# Computational design of a minibinder against a flavin oxidoreductase from *Lactococcus*

## The target and its site

The target is an NAD(P)H-dependent flavin oxidoreductase from *Lactococcus*, and the chain used may be one domain of it. Enzymes of this family pass electrons from NAD(P)H to a flavin. Every structure and every effect on binding described here is computed; none is measured.

Target sequence: MTWYHQLGIKYPLFQGGMAWATNVELVAVVSNNGALGIIGSGGRTASELQEMIRQTKRLTSSPFGVNLMLLDKNIDQLLQVICDEKISVVTTGAGSPKKYIDTIVANHIKLFPVVPSLKIAKKMLELPITGIIAEVMLSLNLRVTIV

Starting binder sequence: DPFSFLQENFKGVKDEKFKKEFIKALEALDKVLKGKAKKVKIEFGEEVEKILKEFNIEISAIDIFKVLLGVYKDLKKNGKVKDYEEFFEFLKKN

Modelled complex:
């Protein structure tokens, strides 16, 4: 059973670099090409997130997700928008999602915390999460050989 | 274990060598997919491979570049980027 096909994507790959500036065209194009596009909600109001979700829906029929920066103070409002817009995949960063687990489970949201280390990953696995995102910097060690 | 995912992050990229290899990979893959070349080999470095094994992530560098090439072609068709150099800079900015 291929778990990422259950998300409607072709590769086990989520869009990165989503902290503070999200280009909805990039999100849509990523989702159209077999990975999961991710809207970054950091620093945004619920109204702004709702508009970004609706813009992305006009640009793609493929699934996409929303990232929550858990240090933000309006997470409850952002989660309500996510639920209202029927977004089923949420990634989280900058904190523990433990406070929001009941809402996430009740709304059938697939939760993927972004973790900086295996130690933090193991702590997150104590929660009813769907999966974990490991962030890597490709700039360090890419090699290309043409045969 | 729950599912593990690899997430790309271009915002810290400072290496002109990486930029050259990134563009080279896209050009080579495009040629292979068009039938103008037989094969391309794109490999992750040791640090990335360690992370993939630690988190039990099964993805190839070619799979990632197939997604990136598709993204490039769509953005070019929409007038957002005109060549691979602009695409690389677009990804760094976003």
């Amino acid at each position: 059973m291929t778990w990422y096909h259950q998300l409607g994507i072709k590769y086990p790959l989520f869009q990165g670099g989503m902290a503070w500036a999200t280009n909805v065209e990039l999100v849509a194009v990523v989702s159209n090409n077999g990975a999961l596009g991710i809207i970054g909600s950091g620093g945004r109001t619920a109204s702004e997130l709702q508009e970004m979700i609706r813009q992305t829906k006009r640009l793609t029929s493929s699934p996409f997700g929303v990232n929550l920066m858990l240090l933000d103070k309006n997470i409850d409002q952002l989660l309500q928008v996510i639920c209202d817009e029927k977004i089923s995949v949420v990634t989280t960063g900058a904190g523990s999602p433990k406070k929001y687990i009941d809402t996430i489970v009740a709304n059938h949201i697939k939760l993927f915390p972004v973790v900086p280390s295996l130690k933090i990953a193991k702590k997150m696995l104590e929660l009813p999460i769907t999966g974990i995102i490991a962030e890597v910097m490709l700039s360090l060690n890419l090699r290309v050989t043409i045969v | 274990d729950p599912f593990s995912f690899l997430q790309e992050n271009f915002k810290g990229v400072k290496d002109e060598k990486f930029k050259k290899e990134f563009i080279k990979a896209l050009e080579a893959l495009d040629k292979v997919l068009k039938g103008k070349a037989k094969k391309v080999k794109i490999e992750f470095g040791e640090e990335v491979e360690k992370i993939l094994k630690e988190f039990n992530i099964e993805i190839s560098a070619i799979d990632i570049f197939k997604v990136l090439l598709g993204v490039y072609k769509d953005l070019k068709k929409n007038g957002k980027v005109k060549d691979y150099e602009e695409f690389f800079e677009f990804l760094k900015k976003n």

The binder is a minibinder of 94 residues. Its first strand runs beside target residues Ile132 to Val136 and pairs with them backbone to backbone, while the binder's Phe5 sits among the target's Trp3, Pro12, Phe14, Phe112 and Ile133. Its second strand pairs with the target around Arg143 and Thr145, where the binder's Glu43 forms a salt bridge with Arg143. On helix 2, the binder's Phe55 covers a nonpolar patch that includes the target's Val115, Leu118 and Ile132. Helix 3 lies over the target's Tyr11, Leu13, Val29 and Asn33, and the binder's Lys80 meets the target's Glu25.

In each trial, mutations are made in the best sequence so far, called the parent sequence, and the result is compared with it.

## Trial 1: p.Gly45Val, p.Val67Gln and p.Asn94Ala

Consequence of p.Gly45Val, p.Val67Gln and p.Asn94Ala together: severely weakened binding, as predicted. The parent sequence is unchanged. In it, the binder's Gly45 shares a backbone hydrogen bond with the target's Asn141, Val67 packs against the target's Tyr11, Leu13 and Ala35, and Asn94 makes only marginal contact. The model of the variant settles on no reliable placement, so its new contacts cannot be read. Polar Gln67 plausibly suits this largely nonpolar surroundings poorly, but the three mutations are not separated.

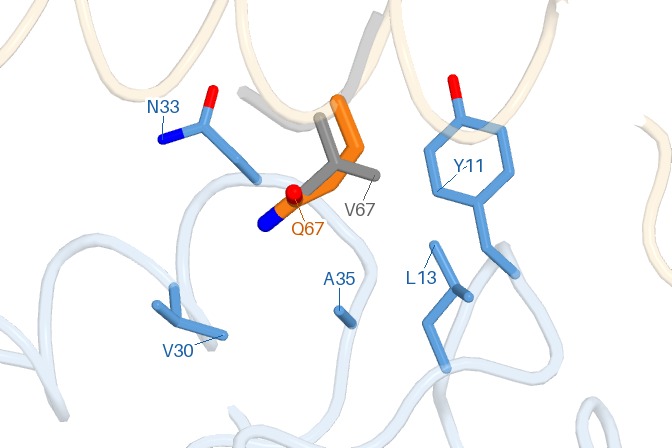
Close-up of p.Val67Gln, with the old side chain in gray, the new one in orange and the target's Tyr11, Leu13, Val30, Asn33 and Ala35 in blue. Throughout, dashed lines are the polar contacts of just the one model drawn; the text follows the consensus of the predictions, so the two can differ.

## Trial 2: p.Phe3Tyr, p.Phe5Ile and p.Ala25Gly

p.Phe3Tyr, p.Phe5Ile and p.Ala25Gly — predicted call: much better. All three are carried forward into the parent sequence. Tyr3 keeps the contact with the target's Trp3 and adds packing and a backbone hydrogen bond at Thr130. Ile5 gives up the target's Tyr4 and Leu7 but gains Leu13 and Phe14, and its backbone pairing persists. Gly25 nearly loses the target's Val144. The smaller, still nonpolar Ile5 may fit its pocket better, though the gain belongs to the set.

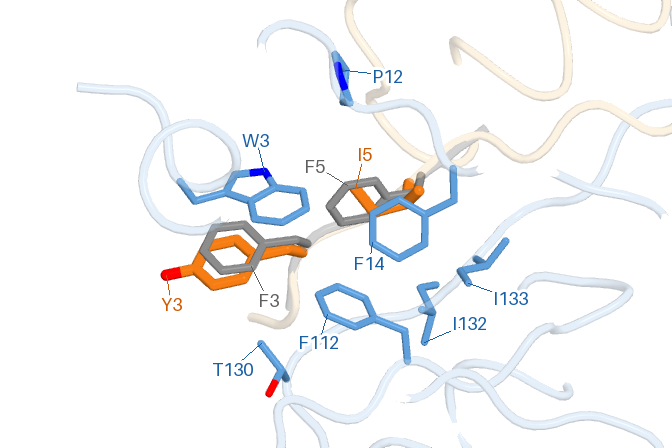
Close-up of p.Phe5Ile and p.Phe3Tyr, with the target's Trp3, Pro12, Phe14, Phe112, Thr130, Ile132 and Ile133.

## Trial 3: p.Pro2Ser, p.Tyr3Ile and p.Glu43Ser

For the p.Pro2Ser, p.Tyr3Ile and p.Glu43Ser variant, predicted affinity for the target relative to the parent sequence falls sharply. None is kept. Ser2 loses the packing that Pro2 has on the target's Leu125, and Ile3 loses both contacts with Thr130 while still touching Trp3. Ser43 keeps the backbone pairing with the target's Arg143 and adds a side-chain hydrogen bond to that residue's backbone. Ser43 also lacks the negative charge that suits Arg143, which may contribute, but the trial cannot apportion the loss.

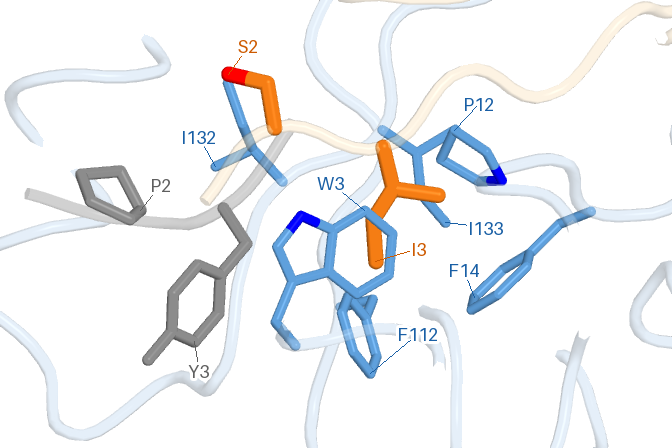
Close-up of p.Tyr3Ile and p.Pro2Ser, the old binder laid onto the new pose, with the target's Trp3, Pro12, Phe14, Phe112, Ile132 and Ile133.

## Trial 4: p.Phe55Arg

Consequence of p.Phe55Arg: weakened binding, by prediction. The parent sequence keeps Phe55. That side chain packs on the target's Val115, Ser117, Leu118, Ile132 and Ala134, whereas Arg55 retains only Ala134. The likely cost in this parent is the loss of nonpolar contact, with a charged side chain offering no new bond in return.

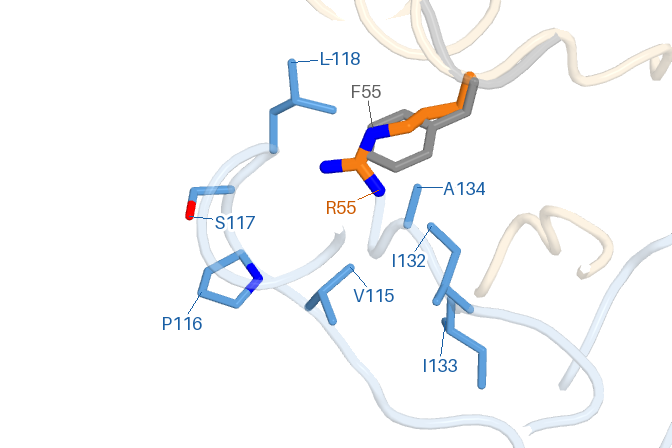
Close-up of p.Phe55Arg, with the target's Val115, Pro116, Ser117, Leu118, Ile132, Ile133 and Ala134.

## Trial 5: p.Pro2Asn, p.Glu8Val and p.Phe44Leu

p.Pro2Asn, p.Glu8Val and p.Phe44Leu — predicted call: better. All three join the parent sequence. Asn2 still packs on the target's Leu125 and adds a side-chain hydrogen bond to the backbone of Ile129. Val8 keeps the contact with the target's Leu138 and gains Val136, while Leu44 all but loses Leu138. Exchanging a charged side chain for a nonpolar one beside Val136 and Leu138 is a plausible source of the gain, but the mutations are not tested apart.

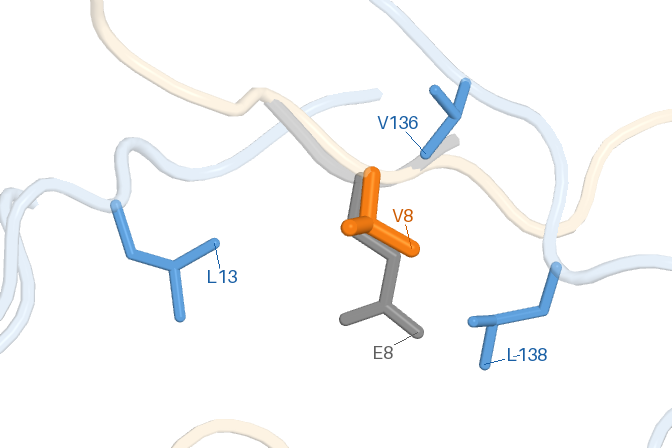
Close-up of p.Glu8Val, with the target's Leu13, Val136 and Leu138.

## Trial 6: p.Asn2Leu, p.Ser4Phe and p.Lys24Asn

For the p.Asn2Leu, p.Ser4Phe and p.Lys24Asn variant, affinity for the target relative to the parent sequence is expected to fall. The parent sequence stands. Leu2 widens its packing to the target's Ile129 and Gly131 but loses the hydrogen bond to the backbone of Ile129. Phe4 still packs on Ile132, as Ser4 does. Asn24 loses the hydrogen bond that Lys24 makes to the backbone of Val144, along with firm packing on Val144 and Ile146. The lost polar bonds may outweigh the added nonpolar contact.

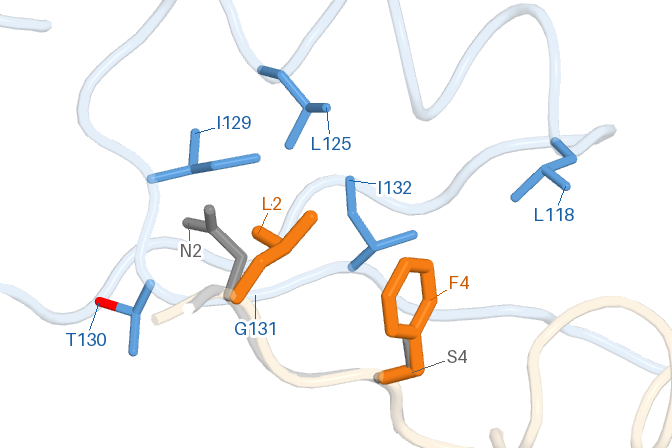
Close-up of p.Asn2Leu and p.Ser4Phe, with the target's Leu118, Leu125, Ile129, Thr130, Gly131 and Ile132.

## Trial 7: p.Ala28Trp, p.Lys39Ile and p.Lys80His

Consequence of p.Ala28Trp, p.Lys39Ile and p.Lys80His together: severely weakened binding in the prediction. None is carried forward. In the parent sequence, Ala28 packs on the target's Ile146, Lys39 pairs through its backbone with Val147, and Lys80 forms a salt bridge with Glu25. The variant yields no dependable modelled arrangement, so the fate of these contacts is unknown. The far larger Trp28 may not fit where Ala28 does, but the combination leaves this open.

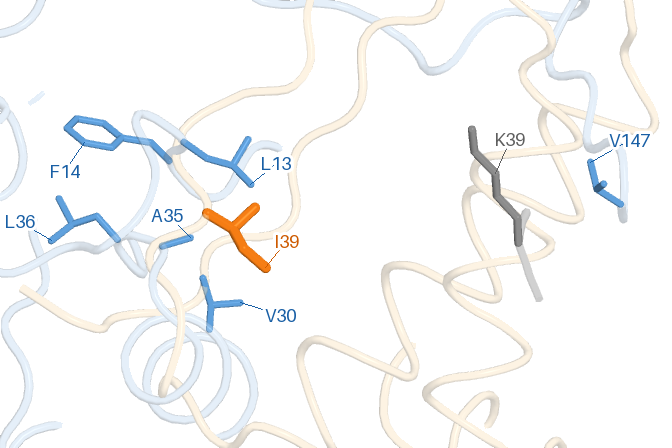
Close-up of p.Lys39Ile, the variant laid onto the earlier design's pose, with the target's Leu13, Phe14, Val30, Ala35, Leu36 and Val147.

## Trial 8: p.Leu33Glu

p.Leu33Glu — predicted call: no difference. The parent sequence retains Leu33. This helix 1 residue has no steady contact with the target before or after the mutation, which probably explains why even a new charge matters little. A backbone bond between the binder's Asn9 and the target's Leu138 disappears from the model without a visible penalty.

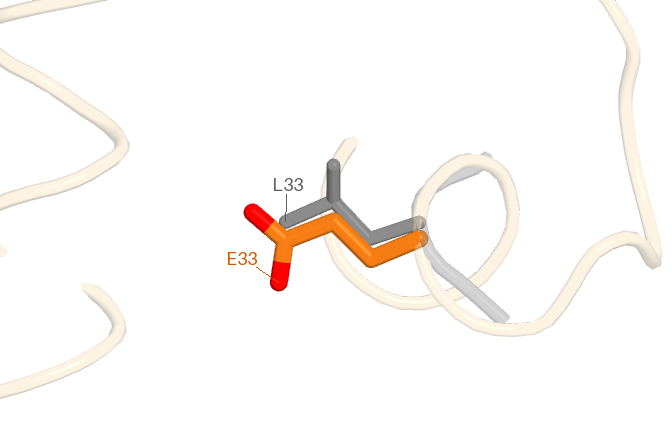
Close-up of p.Leu33Glu, where no target residue lies close enough to be drawn.

## Trial 9: p.Val67Thr

For the p.Val67Thr variant, predicted affinity for the target relative to the parent sequence falls. Val67 stays. It packs on the target's Tyr11 and Leu13; Thr67 keeps only Leu13. The binder's Asn78 gains a hydrogen bond to the target's Glu25, but Val8 and Asn9 lose contacts on the first strand. Thr is more polar than Val, which probably makes it a poorer partner for this patch.

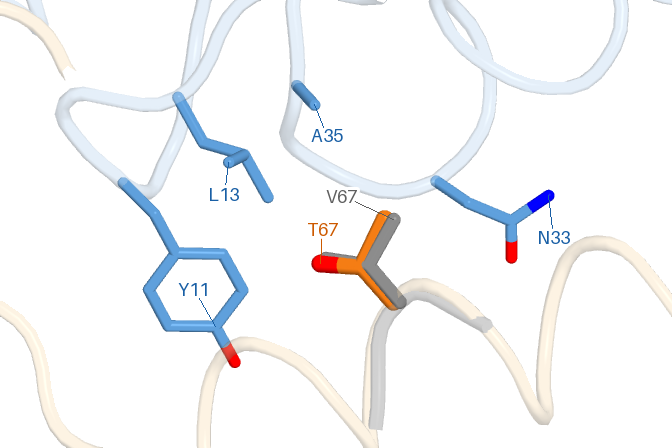
Close-up of p.Val67Thr, with the target's Tyr11, Leu13, Asn33 and Ala35.

## Trial 10: p.Phe55Arg

Consequence of p.Phe55Arg in the current parent sequence: strengthened binding, as modelled. Arg55 is carried forward. As in Trial 4, it gives up most of the nonpolar packing and keeps Ala134, but here its side chain also forms a hydrogen bond to the backbone of the target's Val115. That bond may offset the lost packing. The opposite result in the earlier parent shows that the effect depends on the surrounding sequence, and the contacts explain this only in part.

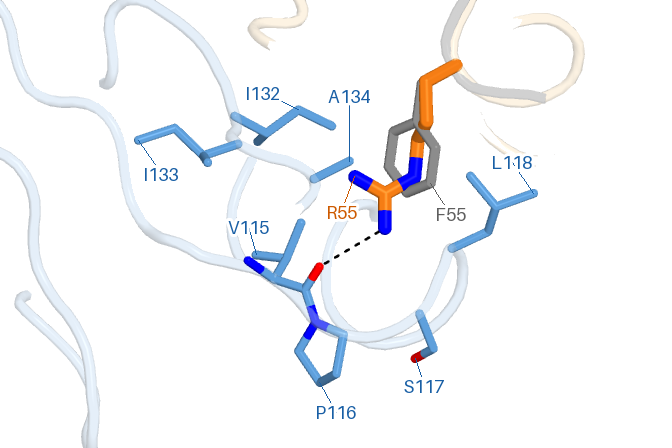
Close-up of p.Phe55Arg, with the target's Val115, Pro116, Ser117, Leu118, Ile132, Ile133 and Ala134.

## Trial 11: p.Ile5Lys, p.Asp15Gln and p.Lys24Gln

p.Ile5Lys, p.Asp15Gln and p.Lys24Gln — predicted call: much worse. The parent sequence is unchanged. Its Ile5 packs among the target's Trp3, Pro12, Leu13, Phe14, Phe112 and Ile133, Asp15 has only slight contact with Ser139, and Lys24 bonds to the backbone of Val144. No trustworthy placement emerges for the variant. A charged Lys5 is probably ill suited to so nonpolar a pocket, although the other two mutations may contribute.

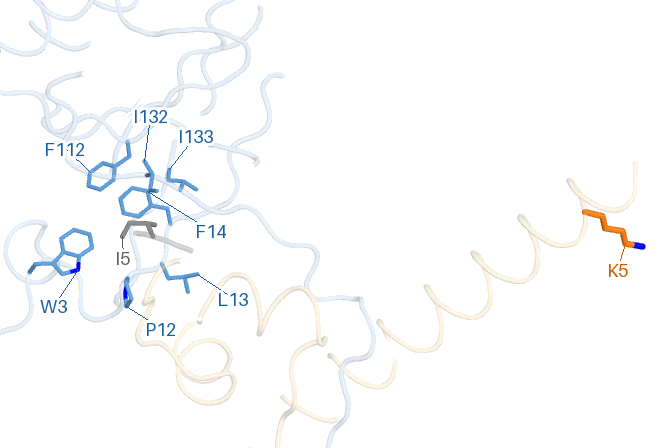
Close-up of p.Ile5Lys, the variant laid onto the earlier design's pose, with the target's Trp3, Pro12, Leu13, Phe14, Phe112, Ile132 and Ile133.

## Trial 12: p.Arg55Phe, p.Val67Met and p.Gly70Lys

For the p.Arg55Phe, p.Val67Met and p.Gly70Lys variant, affinity for the target relative to the parent sequence is predicted to fall sharply. None is kept. Phe55 recovers the broad packing seen before Trial 10, and Met67 adds the target's Ala35 to Tyr11 and Leu13. Lys70 packs on the target's Asn33 but comes close to its Lys10. Repulsion between these like charges may contribute; the mostly fuller contacts do not otherwise account for so large a loss.

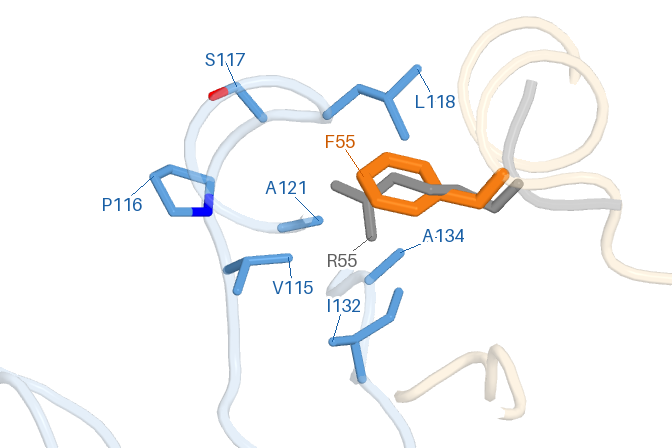
Close-up of p.Arg55Phe, with the target's Val115, Pro116, Ser117, Leu118, Ala121, Ile132 and Ala134.

## Trial 13: p.Tyr3Phe, p.Phe22Met and p.Phe65Asn

Consequence of p.Tyr3Phe, p.Phe22Met and p.Phe65Asn together: severely weakened binding, by prediction. The parent sequence stands. Phe3 loses packing on the target's Thr130, though its backbone now bonds there. Met22 gains packing on the target's Leu138 and Leu142, the same two residues that Phe65 covers and Asn65 abandons. Replacing a large nonpolar side chain with a small polar one at position 65 is a likely contributor, but not an isolated one.

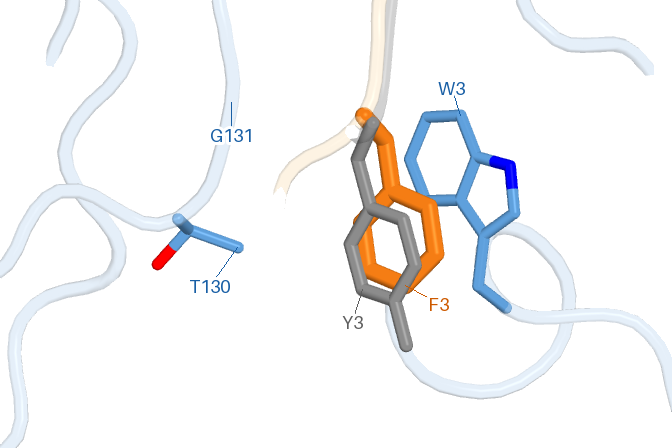
Close-up of p.Tyr3Phe, with the target's Trp3, Thr130 and Gly131.

## Trial 14: p.Glu43Asp, p.Asn78Asp and p.Lys80Arg

p.Glu43Asp, p.Asn78Asp and p.Lys80Arg — predicted call: no difference. The parent sequence is retained. Asp43 keeps the backbone pairing with the target's Arg143 and packs on it, but the salt bridge is gone. Asp78 loses the hydrogen bond to the target's Glu25 and places a like charge nearby. Arg80 preserves the salt bridge with Glu25, as expected when positive charge is conserved, and this may help to balance the set.

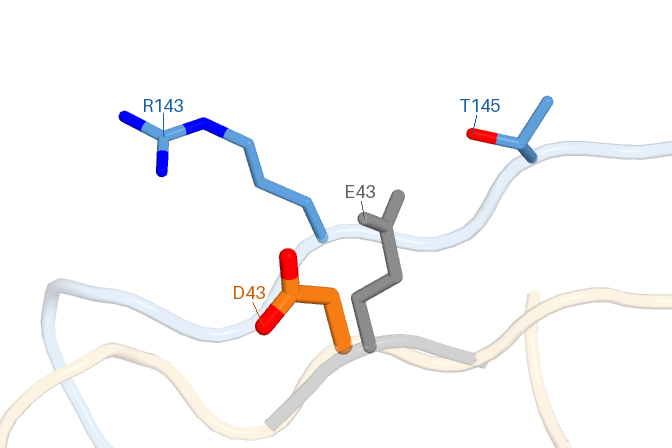
Close-up of p.Glu43Asp, with the target's Arg143 and Thr145.

## Trial 15: p.Val8Ile, p.Glu21Leu and p.Phe90Leu

For the p.Val8Ile, p.Glu21Leu and p.Phe90Leu variant, predicted affinity for the target relative to the parent sequence stays level. None is adopted. Ile8 exchanges the target's Leu138 for Leu13 and Val136. Leu21 loses the hydrogen bond to the backbone of Val144 but packs on that residue as well as Leu142. Leu90 gives up Leu26, which the binder's Asn94 now contacts. New nonpolar contacts probably compensate for those lost.

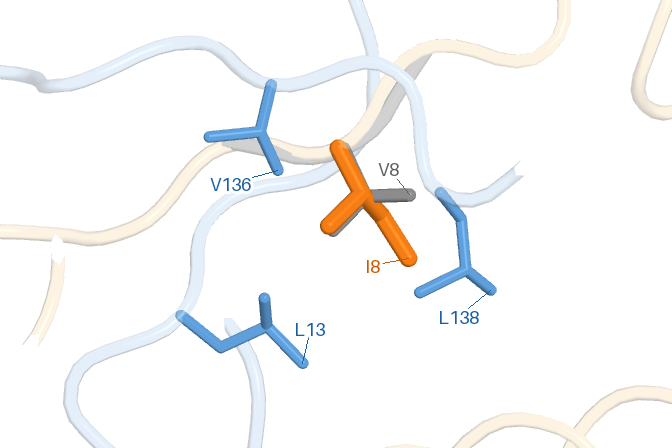
Close-up of p.Val8Ile, with the target's Leu13, Val136 and Leu138.

## Trial 16: p.Glu43Asp

Consequence of p.Glu43Asp: preserved binding, as computed. The parent sequence keeps Glu43. Tested alone, the shorter Asp43 again loses the salt bridge with the target's Arg143 while holding the backbone pairing and packing on the same residue. The retained negative charge near Arg143 may be sufficient here.

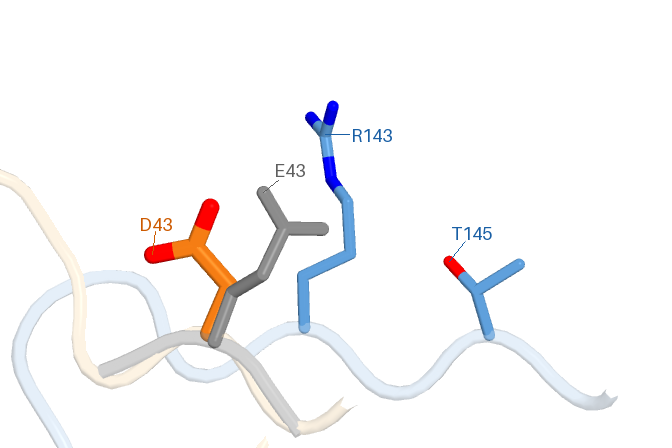
Close-up of p.Glu43Asp, with the target's Arg143 and Thr145.

## Trial 17: p.Lys41Tyr, p.Asp63Glu and p.Phe90Lys

p.Lys41Tyr, p.Asp63Glu and p.Phe90Lys — predicted call: worse. The parent sequence is unchanged. Tyr41 loses the backbone hydrogen bond that Lys41 shares with the target's Thr145. Glu63 still packs on Tyr11, as Asp63 does. Lys90 leaves the target's Leu26, a contact also lost in Trial 15 without an overall penalty. The broken strand pairing is therefore a reasonable suspect, though not a proven one.

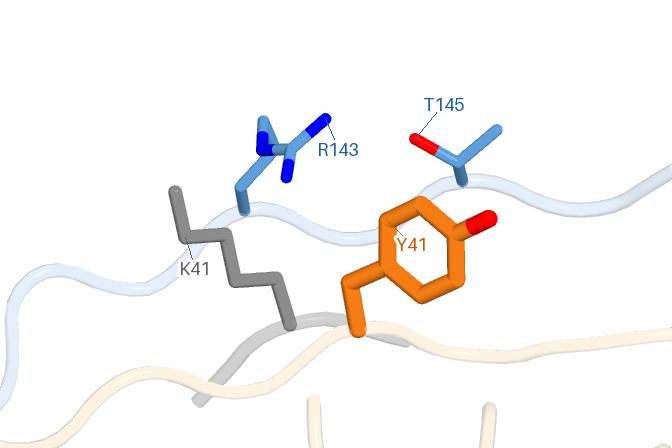
Close-up of p.Lys41Tyr, with the target's Arg143 and Thr145.

## Trial 18: p.Ile59Leu

For the p.Ile59Leu variant, affinity for the target relative to the parent sequence is expected to stay level. Ile59 is kept. Leu59 packs on the same target residues, Tyr11, Pro12 and Leu13, as befits a nonpolar side chain of equal size.

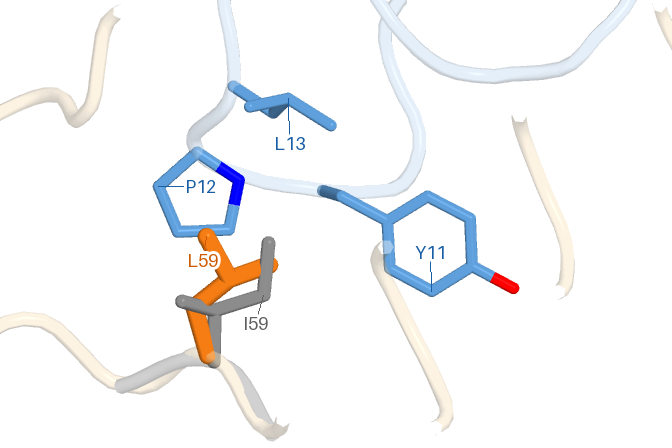
Close-up of p.Ile59Leu, with the target's Tyr11, Pro12 and Leu13.

## The final design

The overall best is the parent sequence established in Trial 10. It differs from the start by p.Pro2Asn, p.Phe3Tyr, p.Phe5Ile, p.Glu8Val, p.Ala25Gly, p.Phe44Leu and p.Phe55Arg, and it is predicted to bind much more strongly than the starting design.

Final binder sequence: DNYSILQVNFKGVKDEKFKKEFIKGLEALDKVLKGKAKKVKIELGEEVEKILKERNIEISAIDIFKVLLGVYKDLKKNGKVKDYEEFFEFLKKN

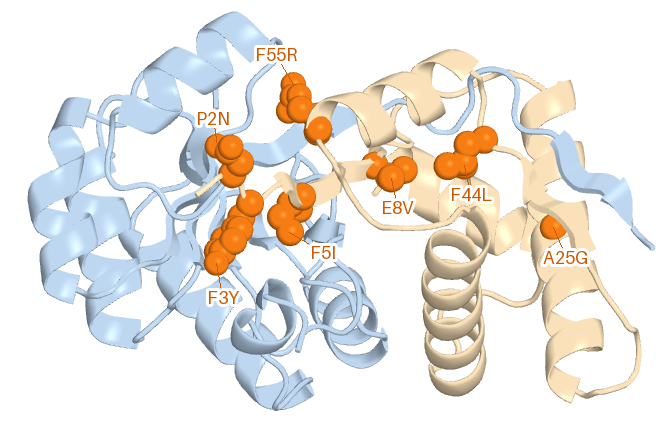
The whole final complex, with the target in pale blue, the binder in pale orange and the side chains that differ from the start as orange spheres.

## What this target wants from a binder

The predictions favor a first strand that pairs with the target's Ile132 to Val136 and carries nonpolar side chains. At position 5, Ile fits the pocket around the target's Trp3 and Phe112, and a charge there is best avoided. Position 8 accepts Val or Ile. Tyr at position 3 accompanies the largest gain, and both sets that replace it fare much worse, although other mutations are present each time. Asn at position 2 is favored only as part of a set.

Beneath helix 3, position 67 is the clearest case for a nonpolar side chain: Thr alone weakens predicted binding, and the sets containing Gln or Met also do badly. Position 59 tolerates either Ile or Leu. A large nonpolar side chain at position 65 appears useful against the target's Leu138 and Leu142, and a positive charge at position 70, near the target's Lys10, looks unwise; neither point is isolated.

Along the second strand, the backbone pairing with Arg143 and Thr145 seems worth protecting. An acidic residue at position 43 suits Arg143, with Glu and Asp predicted to be equivalent. At position 80, Lys or Arg can answer the target's Glu25. Position 55 carries a caution: Arg is unfavorable in one parent and favorable in a later one, so a mutation rejected early may merit another test once its surroundings change.